# Designing a minibinder for a bacterial carboxypeptidase regulatory-like domain

The target is a bacterial protein containing a carboxypeptidase regulatory-like domain. The binding site lies mainly on its β-strands and extends into neighbouring loops.

Target sequence: MRKLLTAALLALTTPLMAAEATGSIAGAADAGAQIVVTNIGSGEIIGIMVRDDGTYRAEGLKPGRDRIVETGPHHAPREVGVNAGKESQVDLAARK

Starting binder, 84 residues: GKPKENLQFRFRAAKDKKIREEMEKFIEEFFRYFGENPEEIENKFDQFLERARELVEKAKKSGEPNAEGVLEMIQKFYHKFYQQ

In silico complex, binder last:
């Protein structure tokens, strides 16, 4: 009777670097429109394309106060608090 | 269609509030114009590119070391959506 001894080497010695904590903003917007997100503290600006189904998602946002606006007439900017590991729901579609 | 990623174009504008607001307005105008008038891109893109260069020079005069991101963003937009 033979026993096979298999040594499984777990090469997990690489320290897990904590990913830069980021949050996201998502919601409804006018299909075909574009969205501009500005981190007020850093001055970083992100342009986002709204999907054909009228949804958008801004990812990789540093925590803090962001300004978000859908481009087009009659859209005012909004300020959104972004928190690490969380997604803020913001609907930007025009109201009737 | 299967969404791969949200299409995001990222750049650092400026910490100077006035310059940042000018770049924000420029980008909003750029996106709105070509979102509403996609057929005009070949006729009008150079005008927007010239305006972006002017904003970059203004930002450089105000001491912003990485001001050219707005040019890269609109050129990536042009390449992605109008030369495919």

The binder's first strand pairs with the target backbone around I45 and G47, while its first helix lies across target V36, T38 and V69. All structures here are computed, and every binding outcome is judged from those models rather than measured. Each variant is built on, and compared with, the best design so far, called the current lead.

## 1. E28L/F31M

Both positions lie in the binder's first helix. E28 rests on target V36, V69 and T71, and F31 on target Q34, V36, G47 and T71. What's the binding verdict on this pair?

Prediction: Favorable, with stronger binding. L28 keeps the glutamate's partners, while M31 meets target Q34, G47 and I48. Leucine plausibly suits the valine-rich patch better than a charge does, though either mutation could be responsible. This becomes the current lead.

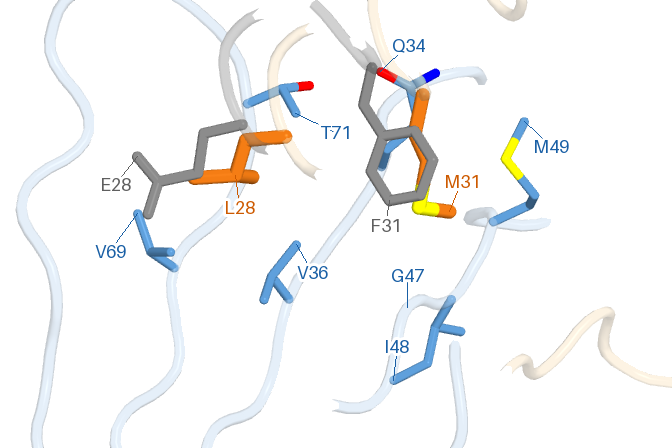
E28L/F31M near target Q34, V36, G47, V69 and T71, with old side chains gray, new ones orange and target residues blue. In every panel, a dashed line is a polar contact in that particular model; a bond that most other predictions lack is treated as absent in the text.

## 2. F9L

Binder F9, in the first strand, hydrogen-bonds backbone to backbone with target G47. Does leucine here weaken or strengthen binding?

Prediction: It weakens binding, and the model cannot place the binder reliably. Leucine can make the same backbone bond, so the contacts do not explain the loss. F9 stays.

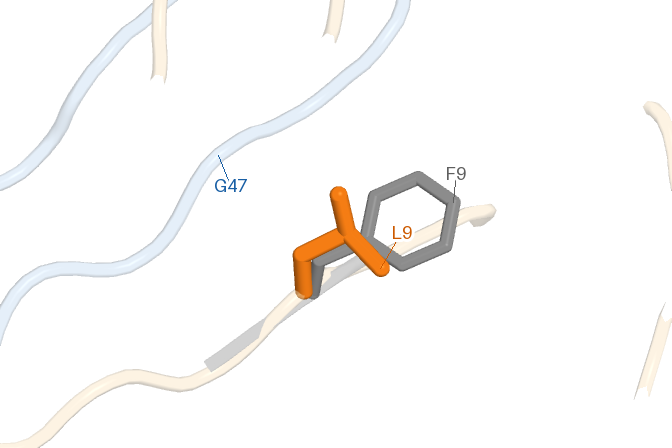
F9L beside target G47.

## 3. L7V/A13W/E24R

The binder's loop residues L7 and A13 form backbone bonds with target M49 and G43, and touch target M49 and I45, respectively. Its helical E24 hydrogen-bonds to target T38 and forms a salt bridge with target R67. Can you order this variant without worrying about losing binding?

Prediction: No, binding likely drops. No dependable arrangement emerges. Arginine facing target R67 could turn attraction into repulsion, and tryptophan could crowd the loop, but neither is tested alone. The variant is discarded.

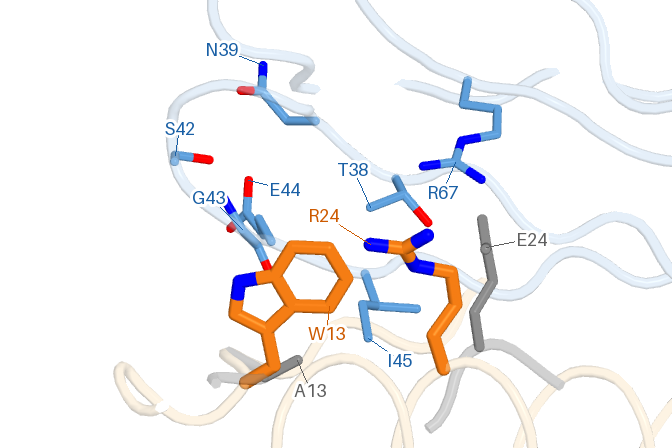
A13W and E24R near target G43, I45, T38 and R67.

## 4. E24A

Alanine replaces the binder glutamate that bonds to target T38 and R67. True or false: the binder no longer binds as well as the current lead.

Prediction: True, it binds less well. Its placement becomes uncertain. Alanine can form neither side-chain interaction, which suggests that these polar links help anchor the helix. E24 is retained.

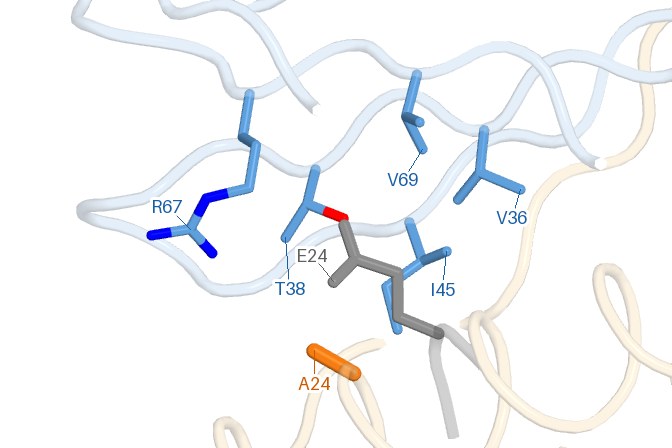
E24A near target V36, T38 and R67.

## 5. F11E/R32L

Binder F11, in the strand, pairs with the backbone of target I45 and leans against that residue. Binder R32, in the helix, touches target T71 and has a backbone hydrogen bond with target Q34. What's the verdict on changing both?

Prediction: Unfavorable, with much weaker binding. The complex has no trustworthy geometry. Burying a charge against isoleucine is a likely cost, although R32L may contribute. Neither mutation is kept.

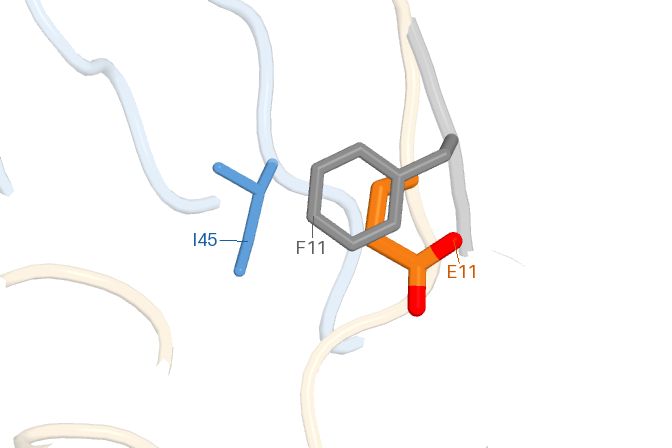
F11E beside target I45.

## 6. F11L/A13R/R32Q

Binder F11 and A13 both touch target I45, while binder R32 meets target Q34 and T71. Do these mutations weaken or strengthen binding?

Prediction: They weaken it, again leaving the binder's position unresolved. Leucine may cover target I45 less well than a ring, or arginine may be too bulky for the loop. The effects cannot be separated, and the current lead stands.

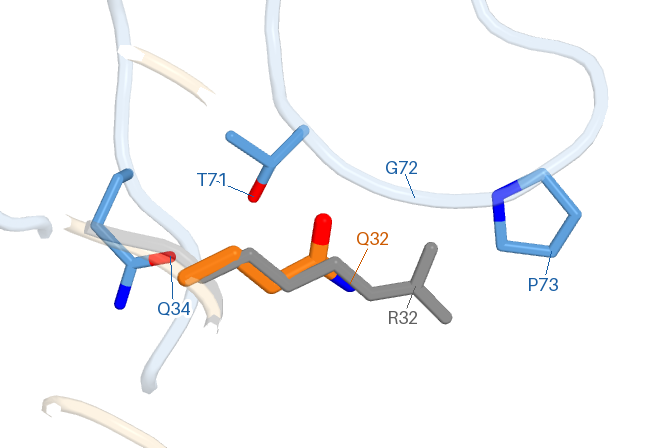
R32Q near target Q34, T71 and G72.

## 7. L7K/R10Q/F11Y

Binder L7 sits on target M49, and binder F11 on target I45. Between them, R10 touches target E44 and I46, forms a salt bridge with E44, and bonds to the backbone of target E59 and G60. Is this variant safe to order without losing binding?

Prediction: No, binding probably falls. K7 and Y11 preserve their contacts. Q10 still touches target I46, but trades the salt bridge for a hydrogen bond and loses the links to target E59 and G60. The binder shifts, and its A13 lets go of target G43 and I45. These losses may matter, but no single mutation can be blamed. All three are dropped.

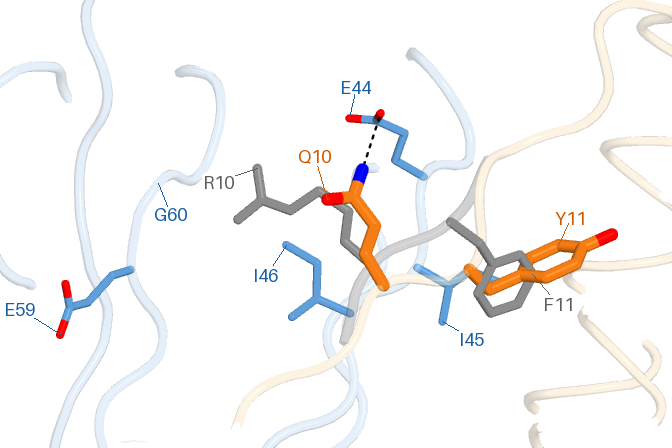
R10Q and F11Y near target E44, I45, I46, E59 and G60.

## 8. A13G

Just beyond the binder's strand, A13 bonds to the backbone of target G43 and touches target I45. True or false: with glycine here, the binder falls behind the current lead.

Prediction: False; it binds better now. G13 keeps the backbone bond and gives up the I45 contact. In the helix, binder E24 gains target V36, and L28 gains target Q34 and I35. Glycine's small size and flexibility may let the helix settle more closely, which would also fit the results with bulky residues here. A13G is carried forward.

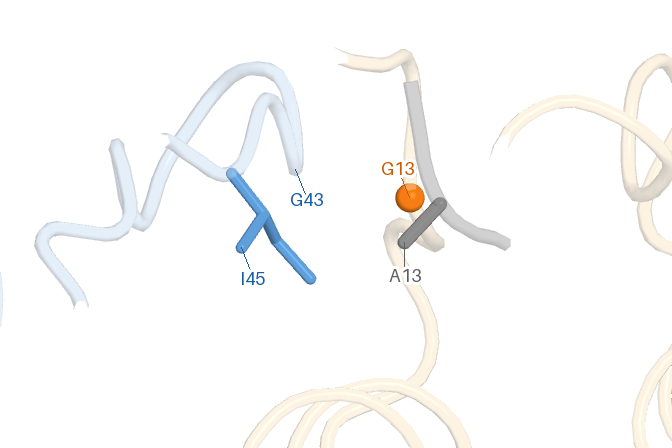
A13G near target G43 and I45.

## 9. K4F

K4, in the binder's opening loop, has no lasting contact with the target. What's the verdict on phenylalanine?

Prediction: Favorable, with tighter binding. F4 reaches target M49, and binder E5 meets target R51, although N6 and L7 lose their bonds to the backbone of target R57 and M49. A ring against methionine offers nonpolar contact that may outweigh those losses. K4F joins the current lead.

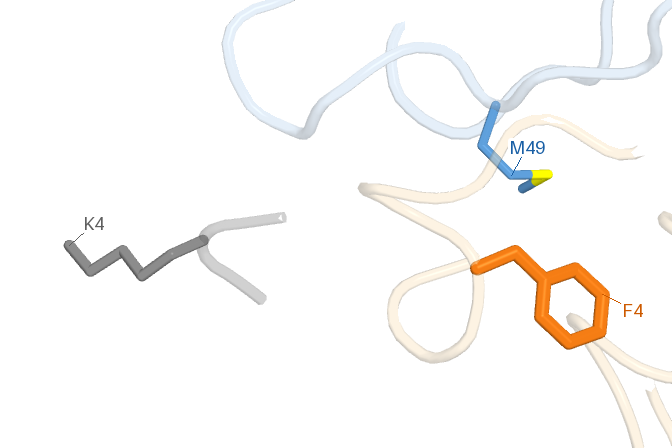
K4F beside target M49, with the old binder overlaid on the new pose.

## 10. R20Q

In the binder's first helix, R20 touches target T38 and hydrogen-bonds to the backbone of target I40. Does glutamine weaken or strengthen binding?

Prediction: It strengthens binding. Q20 keeps both contacts and adds a hydrogen bond to target R67, while binder M23 gains target I45. Unlike arginine, glutamine can accept a hydrogen bond and brings no positive charge near R67, which probably helps. The mutation is kept.

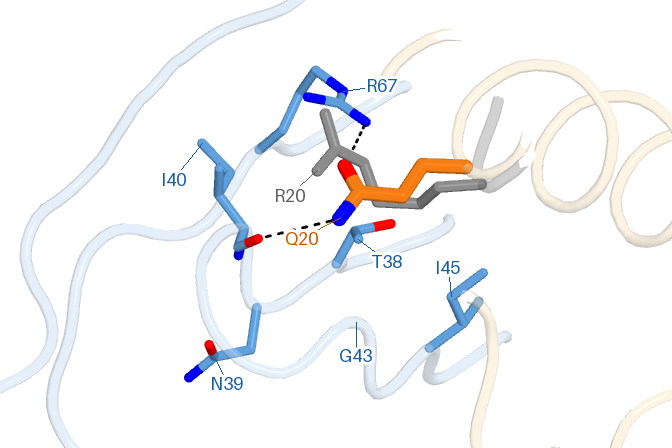
R20Q near target T38, I40 and R67.

## 11. L28Q/M31F

Binder L28 now covers target Q34, I35, V36, V69 and T71, while binder M31 touches target Q34, G47 and I48. Can you order this pair and count on keeping binding?

Prediction: No, binding likely drops sharply. Q28 retains only target V36, and F31 swaps target I48 for V36. The binder moves, breaking the bond between its G13 and target G43. A polar side chain seems poorly suited to the patch under position 28, though the ring at 31 may share the blame. L28 and M31 stay.

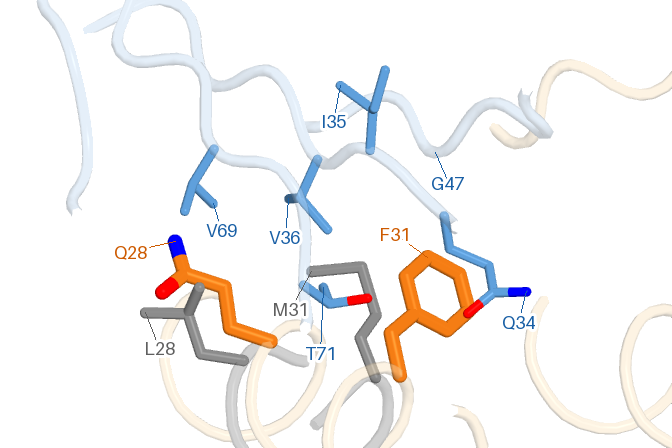
L28Q/M31F near target Q34, V36, G47, V69 and T71, with the old binder overlaid on the new pose.

## 12. Q8E/G35K

Binder Q8, in the strand, lies against target I46 and I48. Binder G35, in the first helix, makes no consistent contact. True or false: this variant binds less well than the current lead.

Prediction: False; binding improves. E8 keeps both isoleucine contacts, K35 reaches target G32 and M49, and binder M31 also gains M49. Lysine's long chain may extend the interface, and it generally suits a helix better than glycine, but its contribution is not isolated. Both mutations go forward.

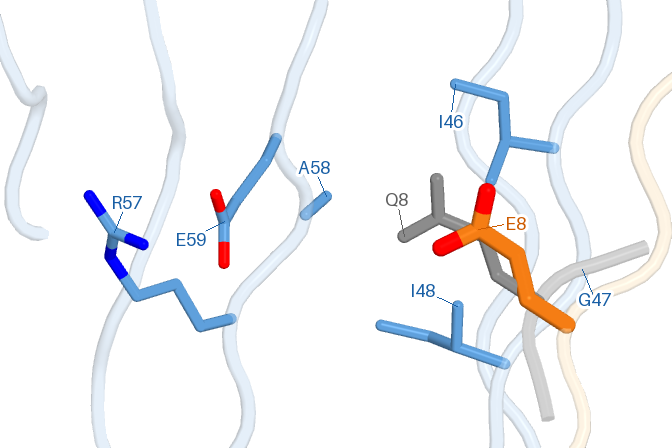
Q8E near target I46, I48, R57 and E59.

## 13. F9L

Binder F9 still bonds to the backbone of target G47, but the design around it has changed. What's the verdict on leucine now?

Prediction: Indifferent, with no real change. L9 preserves the backbone bond. The contrast with variant 2 suggests that the effect depends on the rest of the binder, perhaps because added contacts now steady it. The current lead is unchanged.

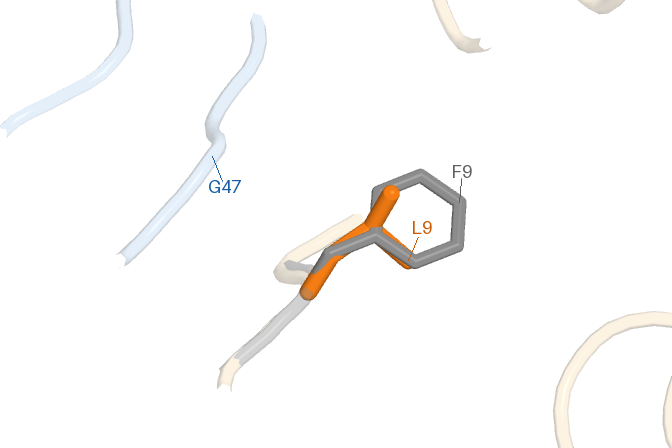
F9L next to target G47.

## 14. P3N/F9L/I27L

Binder P3, in the opening loop, has no regular target partner. F9 pairs with target G47, and the helical I27 touches target V36. Does this combination weaken or strengthen binding?

Prediction: It strengthens binding. N3 stays clear of the target, L9 keeps its backbone bond, and L27 touches target G47 as well as V36. Leucine's different branching may fill the space over the glycine, but the gain belongs to the combination. It becomes the current lead.

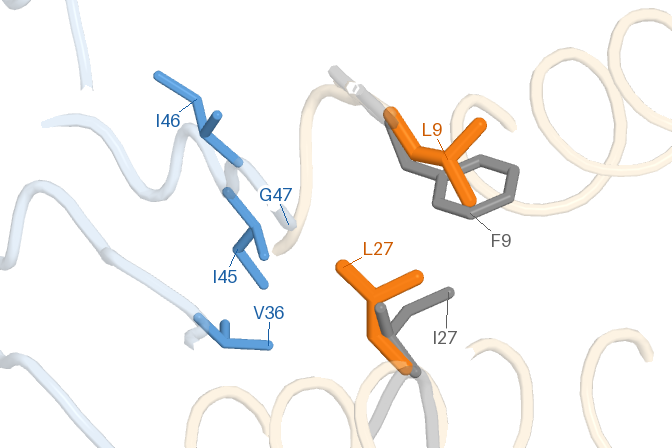
F9L and I27L near target V36, I45, I46 and G47.

## 15. E5D/R12V

Binder E5, in the opening loop, sits near the like charge of target D52. Binder R12, in the strand, only grazes target G43. Can you order this variant without risking binding?

Prediction: Yes, binding should hold steady. D5 leaves a negative charge near target D52, and V12 just brushes target G43 and E44. Neither appears to change much at the interface, and neither is adopted.

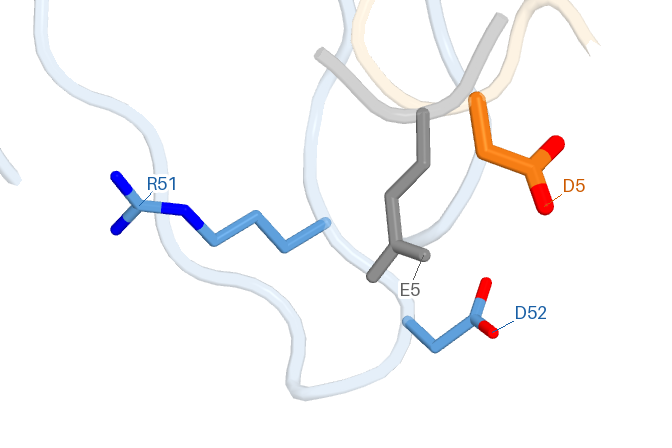
E5D near target R51 and D52.

## 16. F11Y

This mutation adds a hydroxyl to the binder ring resting on target I45. True or false: the variant binds less well than the current lead.

Prediction: True, binding is weaker. Y11 keeps the backbone bond and the packing, so the contacts alone give no explanation. The hydroxyl may be awkward to fit or bury in nonpolar surroundings. F11 stays.

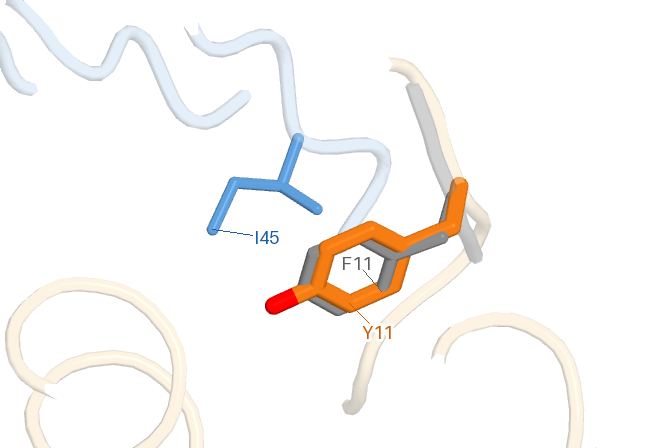
F11Y beside target I45.

## 17. R32E

Binder R32, in the first helix, now touches target Q34. What's the verdict on reversing its charge?

Prediction: Indifferent, with binding about the same. E32 also touches target Q34, suggesting that the sign of the charge matters little here. The current lead keeps R32.

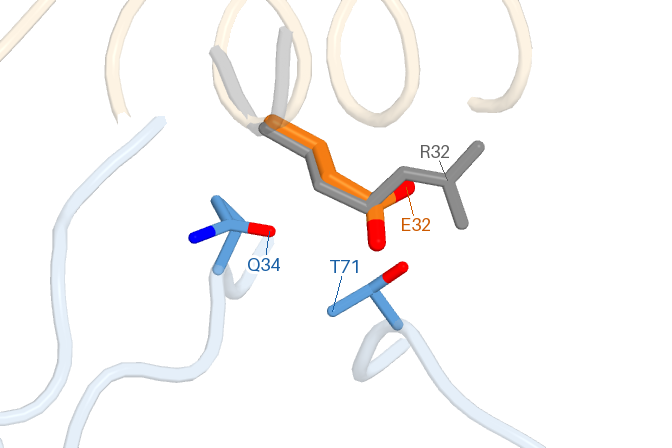
R32E near target Q34 and T71.

## What this target wants from a binder

The best design is variant 14, carrying P3N/K4F/Q8E/F9L/A13G/R20Q/I27L/E28L/F31M/G35K. It has a confidently modelled interface and is predicted to bind far better than the starting design.

Final sequence: GKNFENLELRFRGAKDKKIQEEMEKFLLEFMRYFKENPEEIENKFDQFLERARELVEKAKKSGEPNAEGVLEMIQKFYHKFYQQ

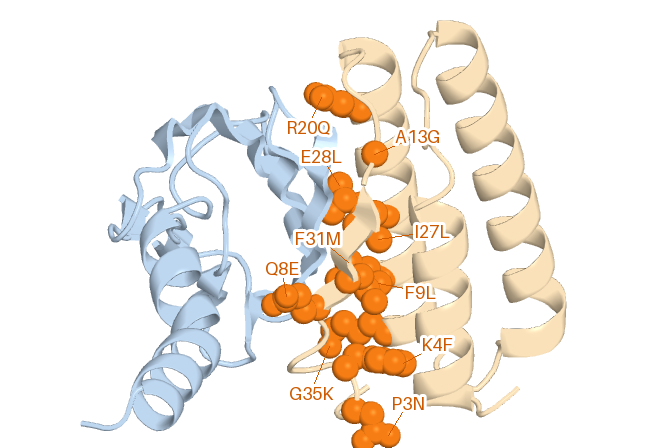
The whole final complex, with the target pale blue, the binder pale orange and side chains that differ from the start shown as orange spheres.

The predictions favor a binder strand whose positions 9 and 11 pair with target G47 and I45, followed by glycine at 13 bonding to target G43. Phenylalanine is the best residue tried at 11. Binder E8 and R10 lie over target I46, with R10 also reaching the backbone of target E59. Phenylalanine at 4 helps when introduced, although its contact with target M49 does not persist in the final model.

Along the helix, the predictions favor polar Q20 and acidic E24 facing target T38 and R67. Nonpolar M23, L27, L28 and M31 cover target I45, V36, V69, G47 and I48, and K35 extends the contact to target M49. The residues at 27, 28, 31 and 35 have support only from combined mutations. Positions 12 and 32 appear more tolerant, as does 9 in the later designs.

The models argue most clearly against replacing binder E24 with alanine or F11 with tyrosine. Combined variants also caution against a charge at 11, bulk at 13, a positive residue at 24 and a polar one at 28.